Edits to an antibody Fv against a Methylococcaceae acyl carrier protein

The target is an acyl carrier protein from Methylococcaceae: MDKNTVIAQLAAHLQHSAPEQTGELTPDTPLLDDWFAHSMEVIQMVLFLEQRFGIKLGDADISADNFETLDALSDFVLAKLAG

The starting Fv, with each chain numbered sequentially: VH: DVQLQESGPSLVKPSQTLSLTCSVTGDSAEDYFLSWIRKFPGNRLEYMGFVYSAGDAYYNPSLKSRISITRDTSKNQYYLDLNSVTTEDTATYYCANLLLTYWGQGTLVTVSA VL: DIVLTQSPATLSVTPGNSVSLSCRASQSVGENLHWYQQKSHESPRLLIKYASTLVSGIPSRFSGSGSGTDFTLSINSVETEDFGMYFCQQFSGNTLTFGGGTKLEIK

Predicted structure:
Amino acid sequence: MDKNTVIAQLAAHLQHSAPEQTGELTPDTPLLDDWFAHSMEVIQMVLFLEQRFGIKLGDADISADNFETLDALSDFVLAKLAG
Amino acid sequence: DVQLQESGPSLVKPSQTLSLTCSVTGDSAEDYFLSWIRKFPGNRLEYMGFVYSAGDAYYNPSLKSRISITRDTSKNQYYLDLNSVTTEDTATYYCANLLLTYWGQGTLVTVSA
Amino acid sequence: DIVLTQSPATLSVTPGNSVSLSCRASQSVGENLHWYQQKSHESPRLLIKYASTLVSGIPSRFSGSGSGTDFTLSINSVETEDFGMYFCQQFSGNTLTFGGGTKLEIK
């Protein structure tokens, strides 16, 4: 599974789960200050990652560095799938 | 492994601010997403909210801006402040990770005159 | 808020028998439902995640089923260590909520 495919699945999930968000969603969009701010959406993303990709997230994986953009999050997902 | 420990006063007077600390220790304690939950007498659980990095937090709307969840990155400590408490805020307070898979021991706070 | 209704409120069972605990959601939560056990003087312990996935370290006599609005936690051959409170919890709404709990007690 390539990075662009992972980014597309993550973006589709966010647009579905947070339909009230109308801002631009690019691989570099700062998610923690925007799409995840003041909402349960970061939790919904963790649940989506585990269910869709079959990966297991520990506490250290659920970090600001991994969740700050789709670019960062997709790299994290790919690393988990390879491991 | 991560260890979570709640601390703070066990008795708070009505109208005061309830303030609790969660100390996070162990591997990967930095940049931890931390949740607060409380259990009322009668076994009702209520999710209060979470905080991550530089103070951005989610709060349960039922707490009507009475709540503040913050962190001190230099101490790996997380704080719960609940303003203007009443006897209905008497509960056991827990800190936990984001997905509630691991919980602290809990601390009972009684709100009484 | 999504309301989770657990039934029965109290379930009395003789060790060795099997039981099922019910959790019903006021609207669909998909599979985003977890089950917890809380024994006296302990913190909640996660048993089942995503309705049916058994957490590592939890005995195989525990299982979960259901999706949408109706969920079941099953315990085959209840052991004395299983007595305590059981809670369901959902992540699907804008607010995380718990059920009211089922007390499992010795008959």

Every structure here is a prediction, and every change in binding is computed from such structures rather than measured.

Step 1. Heavy-chain S28L/Y52V/N97R with light-chain N94Y is predicted to be very harmful. In the starting design, heavy-chain Ser28 rests against target Ala60, heavy-chain Tyr52 hydrogen-bonds to the backbone of target Leu32, and heavy-chain Asn97 bonds to target Asp59. Light-chain Asn94 only grazes target Met40. The variant cannot be placed reliably on the target, so its contacts are unknown and no single edit can be blamed. The starting design remains the incumbent.

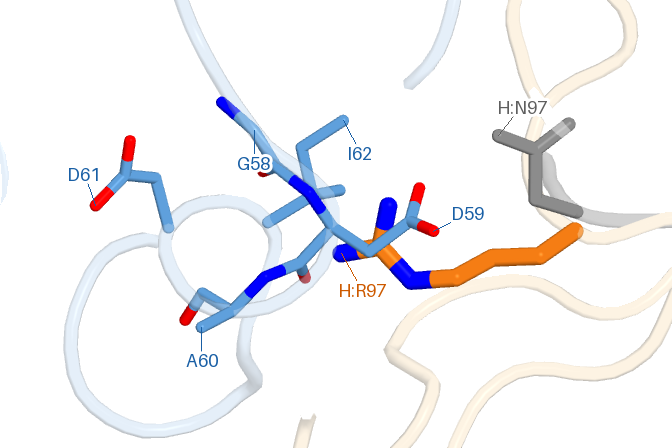
Heavy-chain N97R, overlaid on the earlier pose near target Asp59 and Ile62, with the old side chain gray, the new one orange and target residues blue. Each close-up shows one of several predicted models, with close polar atoms joined by dashes; the text follows the consensus of the predictions, so the two can differ.

Step 2. Heavy-chain D56Y with light-chain E31H is predicted to be harmless but brings no gain, so the incumbent stays. Heavy-chain Tyr56 lies against target Leu32 and Asp33, where the aspartate made only glancing contacts. Light-chain His31 gives up a faint touch on target Gln51, and heavy-chain Asn97 loses its packing against target Asp59. The gains and losses may simply cancel.

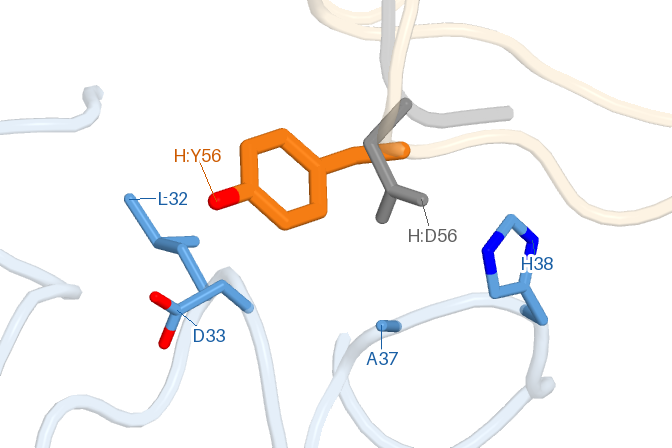
Heavy-chain D56Y beside target Leu32, Asp33, Ala37 and His38.

Step 3. Pairing heavy-chain Y52K with light-chain Y50N is predicted to be harmful. The lysine still hydrogen-bonds to the target backbone, at Leu32 and now Phe36, but lacks the ring's packing. Light-chain Tyr50 covers target Leu47, Glu50 and Gln51 and bonds to Glu50, whereas the shorter asparagine scarcely reaches Leu47. The backbone bond from heavy-chain Ala57 to target His38 also goes. Losing either ring could account for the result.

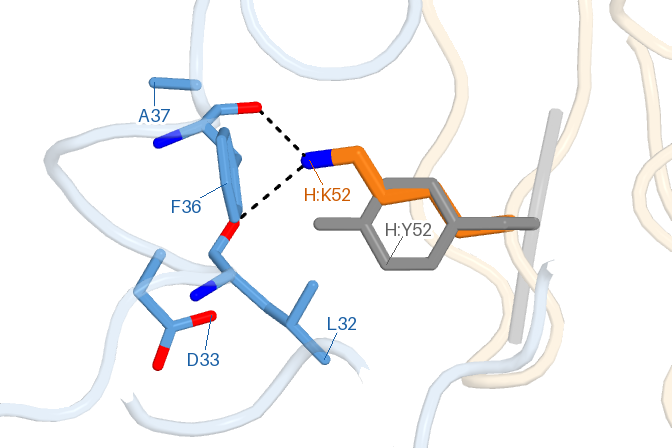
Heavy-chain Y52K with target Leu32, Asp33, Phe36 and Ala37.

Step 4. Heavy-chain F33L with light-chain F91Y is predicted to be very harmful. Heavy-chain Phe33 sits against target Val42, Ile62 and Ser63, while leucine finds no lasting contact. Light-chain Tyr91 meets target Gln44 and Leu47, but without the former contact with Ile43 or backbone bond to Gln44. The whole Fv shifts, and heavy-chain Tyr52 loses its bond to target Leu32. Less bulk on one chain and more on the other may unsettle the fit.

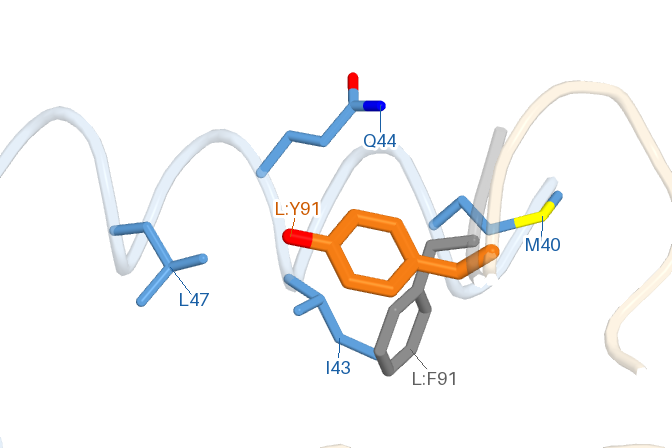
Light-chain F91Y near target Ile43, Gln44 and Leu47, with the old binder overlaid on the new pose.

Step 5. The prediction for heavy-chain L98M/L99F is strongly harmful. These CDR-H3 leucines cover a hydrophobic stretch of target helix, the first at Val42 and Ile43 and the second at Ile43 and Val46. No dependable pose emerges for the variant. Both replacements are nonpolar, which suggests that shape matters here as well as hydrophobicity.

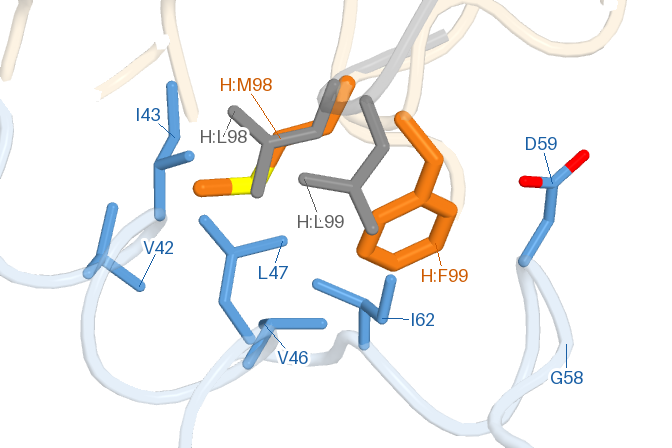
Heavy-chain L98M/L99F, overlaid on the earlier pose near target Val42, Ile43, Val46 and Ile62.

Step 6. Heavy-chain Y52N/L98M is predicted to be harmful. The methionine keeps the leucine's contacts with target Val42 and Ile43 and adds Ile62. The asparagine, however, only brushes target Phe36, giving up the tyrosine's packing and hydrogen bond at Leu32. Heavy-chain Phe50 also comes away from target Ile43. The contacts point toward the lost ring, although the edits are not tested separately.

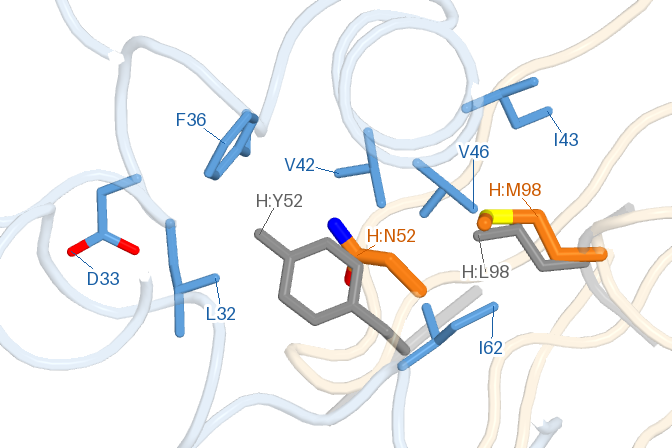
Heavy-chain Y52N/L98M with target Leu32, Phe36, Val42, Ile43 and Ile62.

Step 7. On its own, heavy-chain N97H is predicted to be very harmful. The asparagine lies against target Asp59 and hydrogen-bonds to it, and with histidine the complex cannot be modelled with confidence. A compact amide suits a neighbouring carboxylate, and the larger ring may not fit. The arginine in step 1 could share that problem.

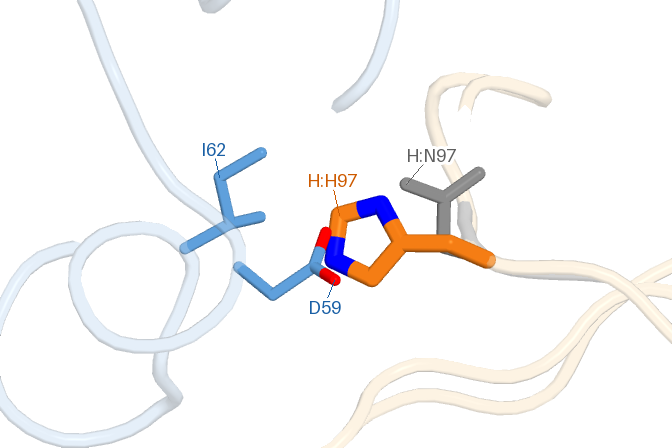
Heavy-chain N97H, overlaid on the earlier pose beside target Asp59 and Ile62.

Step 8. Heavy-chain S53A/L99P is predicted to be severely harmful. The serine hardly reaches target Ala64, while the leucine covers target Ile43 and Val46. The variant has no reliable placement. Proline is the likelier cause, since it both shortens the hydrophobic reach and constrains the loop backbone.

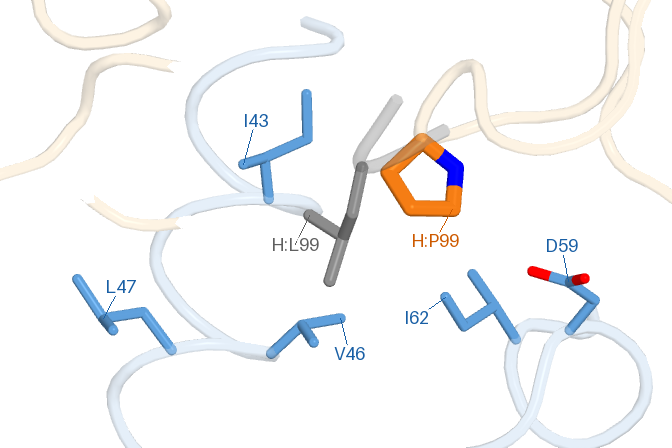
Heavy-chain L99P near target Ile43, Val46 and Leu47.

Step 9. Heavy-chain Y58D, a single edit, is predicted to be very harmful. The tyrosine spans target His38, Ser39 and Met40, where a loop runs into a helix. No trustworthy pose is found with aspartate, presumably because a short, charged group cannot replace that broad surface and is costly to bury.

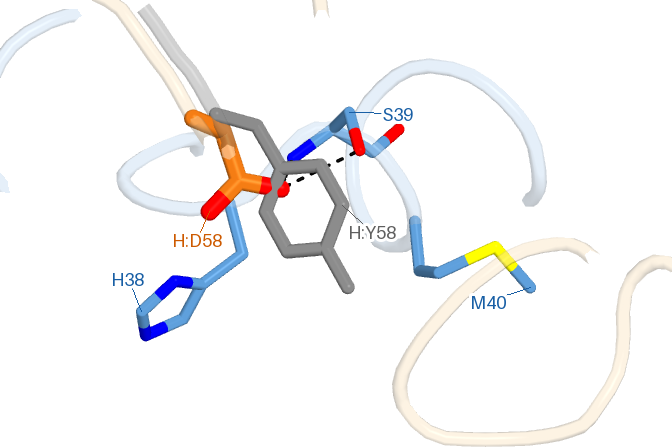
Heavy-chain Y58D beside target His38, Ser39 and Met40.

Step 10. Light-chain F91V is predicted to be helpful, and the variant becomes the incumbent. Valine keeps the contacts with target Ile43 and Leu47, though the backbone bond to Gln44 is lost. Nearby, light-chain Asn94 gains a hydrogen bond to the backbone of target Met40, while heavy-chain Asp31 leaves target Ala64. A smaller hydrophobic side chain may let CDR-L3 settle better against the helix, which would also fit the poor result with tyrosine in step 4.

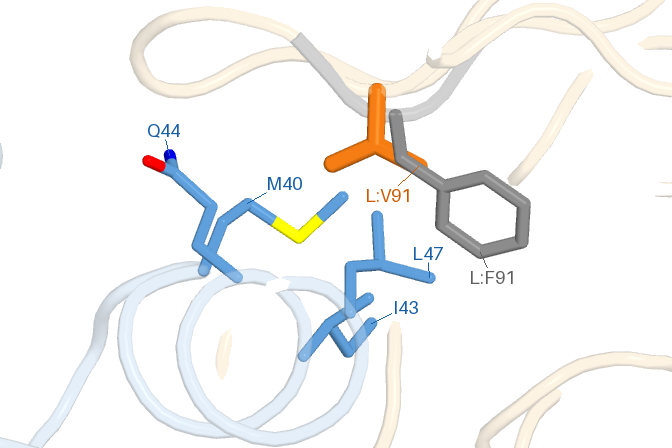
Light-chain F91V with target Met40, Ile43, Gln44 and Leu47.

Step 11. Against the new incumbent, heavy-chain N97D with light-chain T95H is predicted to be harmful. Heavy-chain Asp97 still touches target Asp59, but a hydrogen bond has become a close approach of negative charges, making repulsion a likely cause. Light-chain residue 95 only skims target Met40 in either form, although its neighbour Asn94 loses the bond gained in step 10.

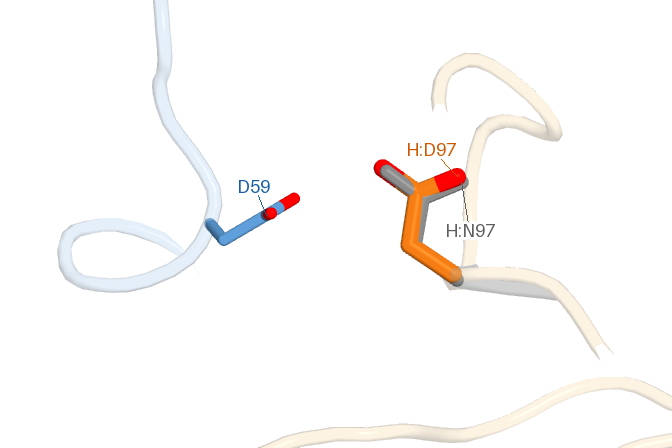
Heavy-chain N97D beside target Asp59.

Step 12. Heavy-chain L34A/Y52Q/Y58F with light-chain E31N is predicted to be very harmful. Heavy-chain Phe58 preserves the packing along target His38 to Met40, but heavy-chain Gln52 lets go of target Leu32 and merely grazes Phe36 and Ala37. Heavy-chain residue 34 has no stable target contact in either form, though shrinking it could disturb the loop's support, and light-chain residue 31 stays marginal. Elsewhere, light-chain Lys49 loses a salt bridge to target Glu50, and light-chain Asn94 its bond to target Met40. The damage may have several sources.

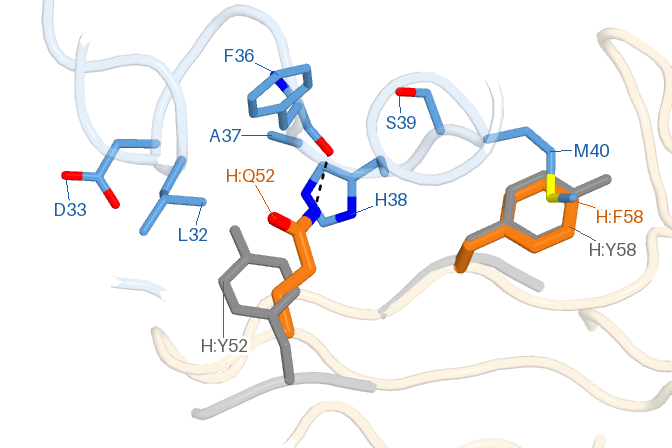
Heavy-chain Y52Q/Y58F with target Leu32, Phe36, His38 and Met40.

Step 13. Combining heavy-chain L98F with light-chain L96Y is predicted to be strongly harmful. The heavy-chain leucine contacts target Val42 and Ile43, and the light-chain leucine contacts target Met40. Aromatic rings may overfill these sites, but the variant's pose is too uncertain to show it.

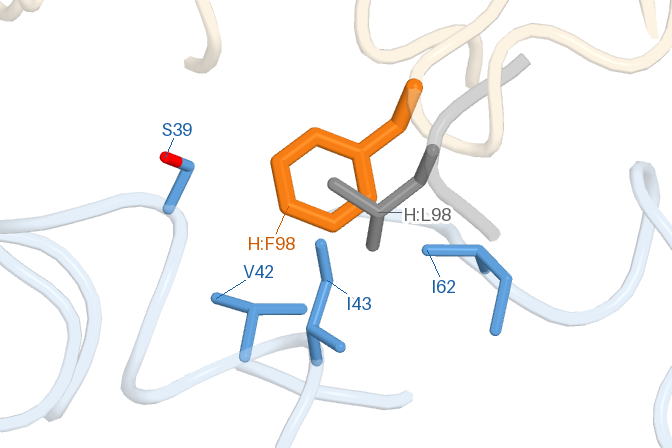
Heavy-chain L98F near target Ser39, Val42, Ile43 and Ile62.

Step 14. Heavy-chain F33H/Y52F/A57T with light-chain E31N is predicted to be helpful, and all four edits enter the incumbent. Heavy-chain His33 keeps a ring against target Ile62 and adds a hydrogen bond to its backbone, which a phenylalanine side chain cannot make. Heavy-chain Phe52, lacking the hydroxyl, trades target Leu32 for Val42. Heavy-chain Thr57 retains the backbone bond to target His38, and light-chain Asn31 remains peripheral. Heavy-chain Asp56 gains a bond to the backbone of target His38, heavy-chain Leu98 moves from target Val42 to Ile62, and heavy-chain Tyr32 loses its bond to target Asp59. The new polar contacts plausibly contribute, but the credit belongs to the set.

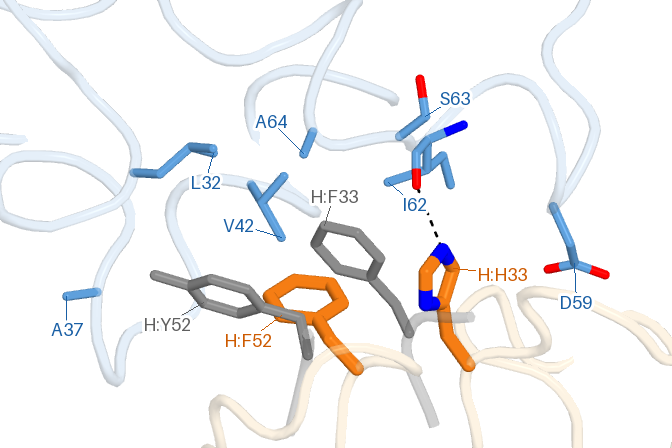
Heavy-chain F33H/Y52F with target Leu32, Val42, Ile62 and Ser63.

Step 15. Heavy-chain F50Y/L98Y with light-chain Y50L/S92D is predicted to be very harmful. In the incumbent, heavy-chain Phe50 and Leu98 both meet target Ile43, light-chain Tyr50 bonds to target Glu50, and light-chain Ser92 brushes target Gln44. The variant cannot be confidently positioned. Hydroxyls added to a nonpolar patch and the loss of the light-chain ring are both possible causes.

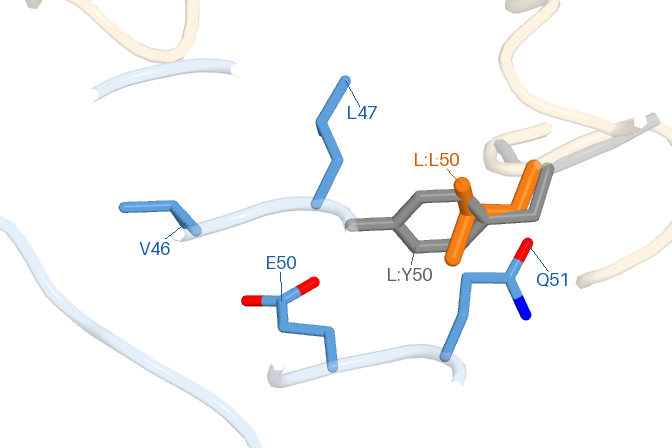
Light-chain Y50L, overlaid on the earlier pose near target Leu47, Glu50 and Gln51.

Step 16. Light-chain G93N alone is predicted to be severely harmful. The glycine's backbone hydrogen-bonds to target Gln44, and with asparagine no reliable complex is obtained. The loop may need glycine's conformational freedom, or there may be no room for a side chain.

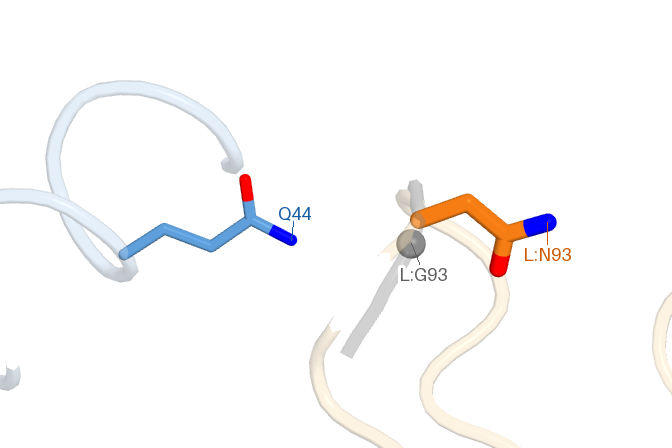
Light-chain G93N beside target Gln44.

Step 17. For heavy-chain F50M/D56L, the predicted effect is very harmful. Methionine maintains the contact with target Ile43. Leucine lies against target Ala37 and Ser39 but cannot reproduce the aspartate's hydrogen bonds to His38. Heavy-chain Thr57 and Tyr58 also lose their hold on that histidine, so a loosened CDR-H2 is a reasonable explanation. Replacing heavy-chain Asp56 is tolerated in step 2, perhaps because those bonds have not yet formed there.

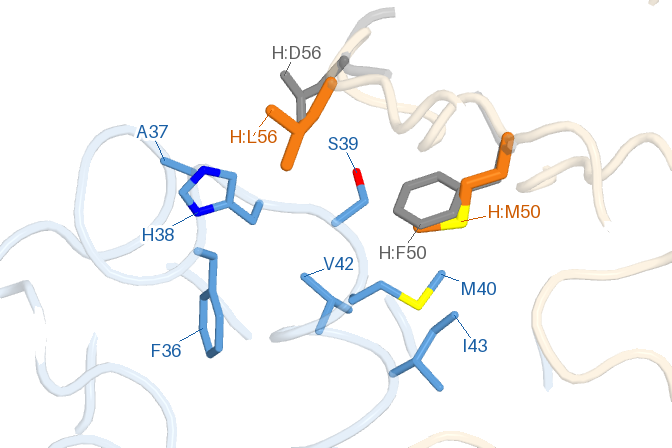
Heavy-chain F50M/D56L with target Ala37, His38, Ser39 and Ile43.

Step 18. Heavy-chain Y32V/A54N is predicted to be helpful, and both edits are kept. Neither does much directly: the valine, like the tyrosine, only grazes target Asp59, and the asparagine adds a faint touch on target Leu32. Around them, heavy-chain Asp31 now rests on target Asp59 and Ala60, and heavy-chain His33 gains a bond to the backbone of target Asp59, while heavy-chain Asn97 stops packing there. The benefit seems indirect, perhaps through a better-seated CDR-H1.

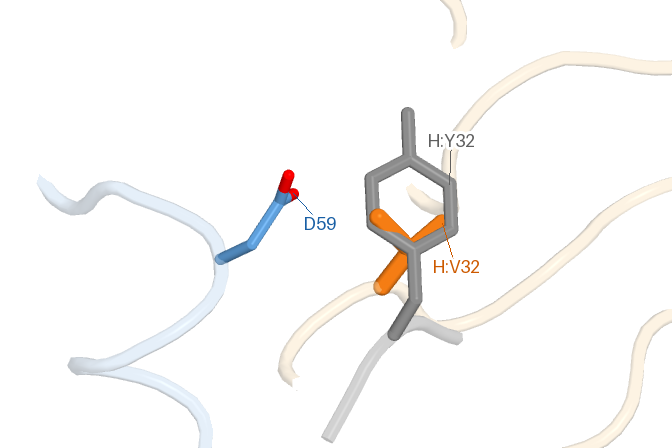
Heavy-chain Y32V beside target Asp59.

The best design is the incumbent after step 18, carrying heavy-chain Y32V/F33H/Y52F/A54N/A57T and light-chain E31N/F91V. Its interface is modelled with confidence, and its predicted binding is far better than that of the start.

Its sequence: VH: DVQLQESGPSLVKPSQTLSLTCSVTGDSAEDVHLSWIRKFPGNRLEYMGFVFSNGDTYYNPSLKSRISITRDTSKNQYYLDLNSVTTEDTATYYCANLLLTYWGQGTLVTVSA VL: DIVLTQSPATLSVTPGNSVSLSCRASQSVGNNLHWYQQKSHESPRLLIKYASTLVSGIPSRFSGSGSGTDFTLSINSVETEDFGMYFCQQVSGNTLTFGGGTKLEIK

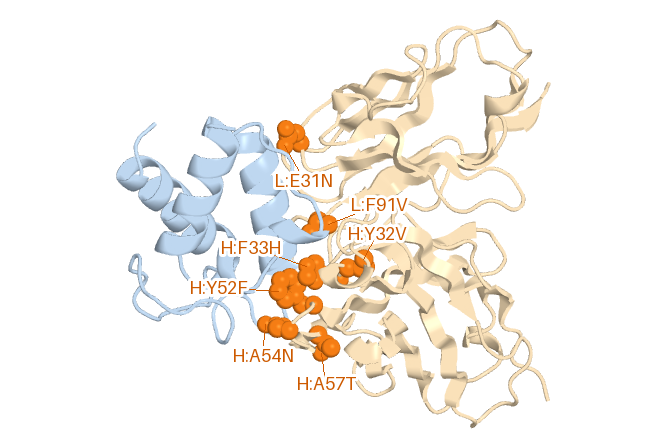
The whole final complex, with the target pale blue, the binder pale orange and side chains that differ from the start as orange spheres.

The predictions favor closely fitted nonpolar side chains over target Met40, Val42, Ile43, Val46, Leu47 and Ile62. These are leucines at heavy-chain 98 and 99 and light-chain 96, phenylalanines at heavy-chain 50 and 52, and a small valine at light-chain 91, the only gain isolated to one edit. At the borders they favor broad rings: heavy-chain Tyr58 across target His38 to Met40, and light-chain Tyr50 over target Leu47, Glu50 and Gln51.

Around that patch, the favored polar contacts often involve backbone atoms. Heavy-chain His33 bonds to the main chain of target Asp59 and Ile62, and heavy-chain Asp56 and Thr57 hold target His38. Light-chain Gly93 and Asn94 engage target Gln44 and Met40, respectively. Heavy-chain Tyr102 also bonds to target Asp59 in the final model, and asparagine remains the preferred residue at heavy-chain 97 even as its direct contact fades.

The clearest edits to avoid are heavy-chain N97H, heavy-chain Y58D and light-chain G93N, each predicted to be very harmful alone. With less certainty, because the edits come in groups, the predictions also disfavor an acid at heavy-chain 97, a non-aromatic residue at heavy-chain 33 or 52 or light-chain 50, and rings, methionine or proline in place of the CDR-H3 leucines.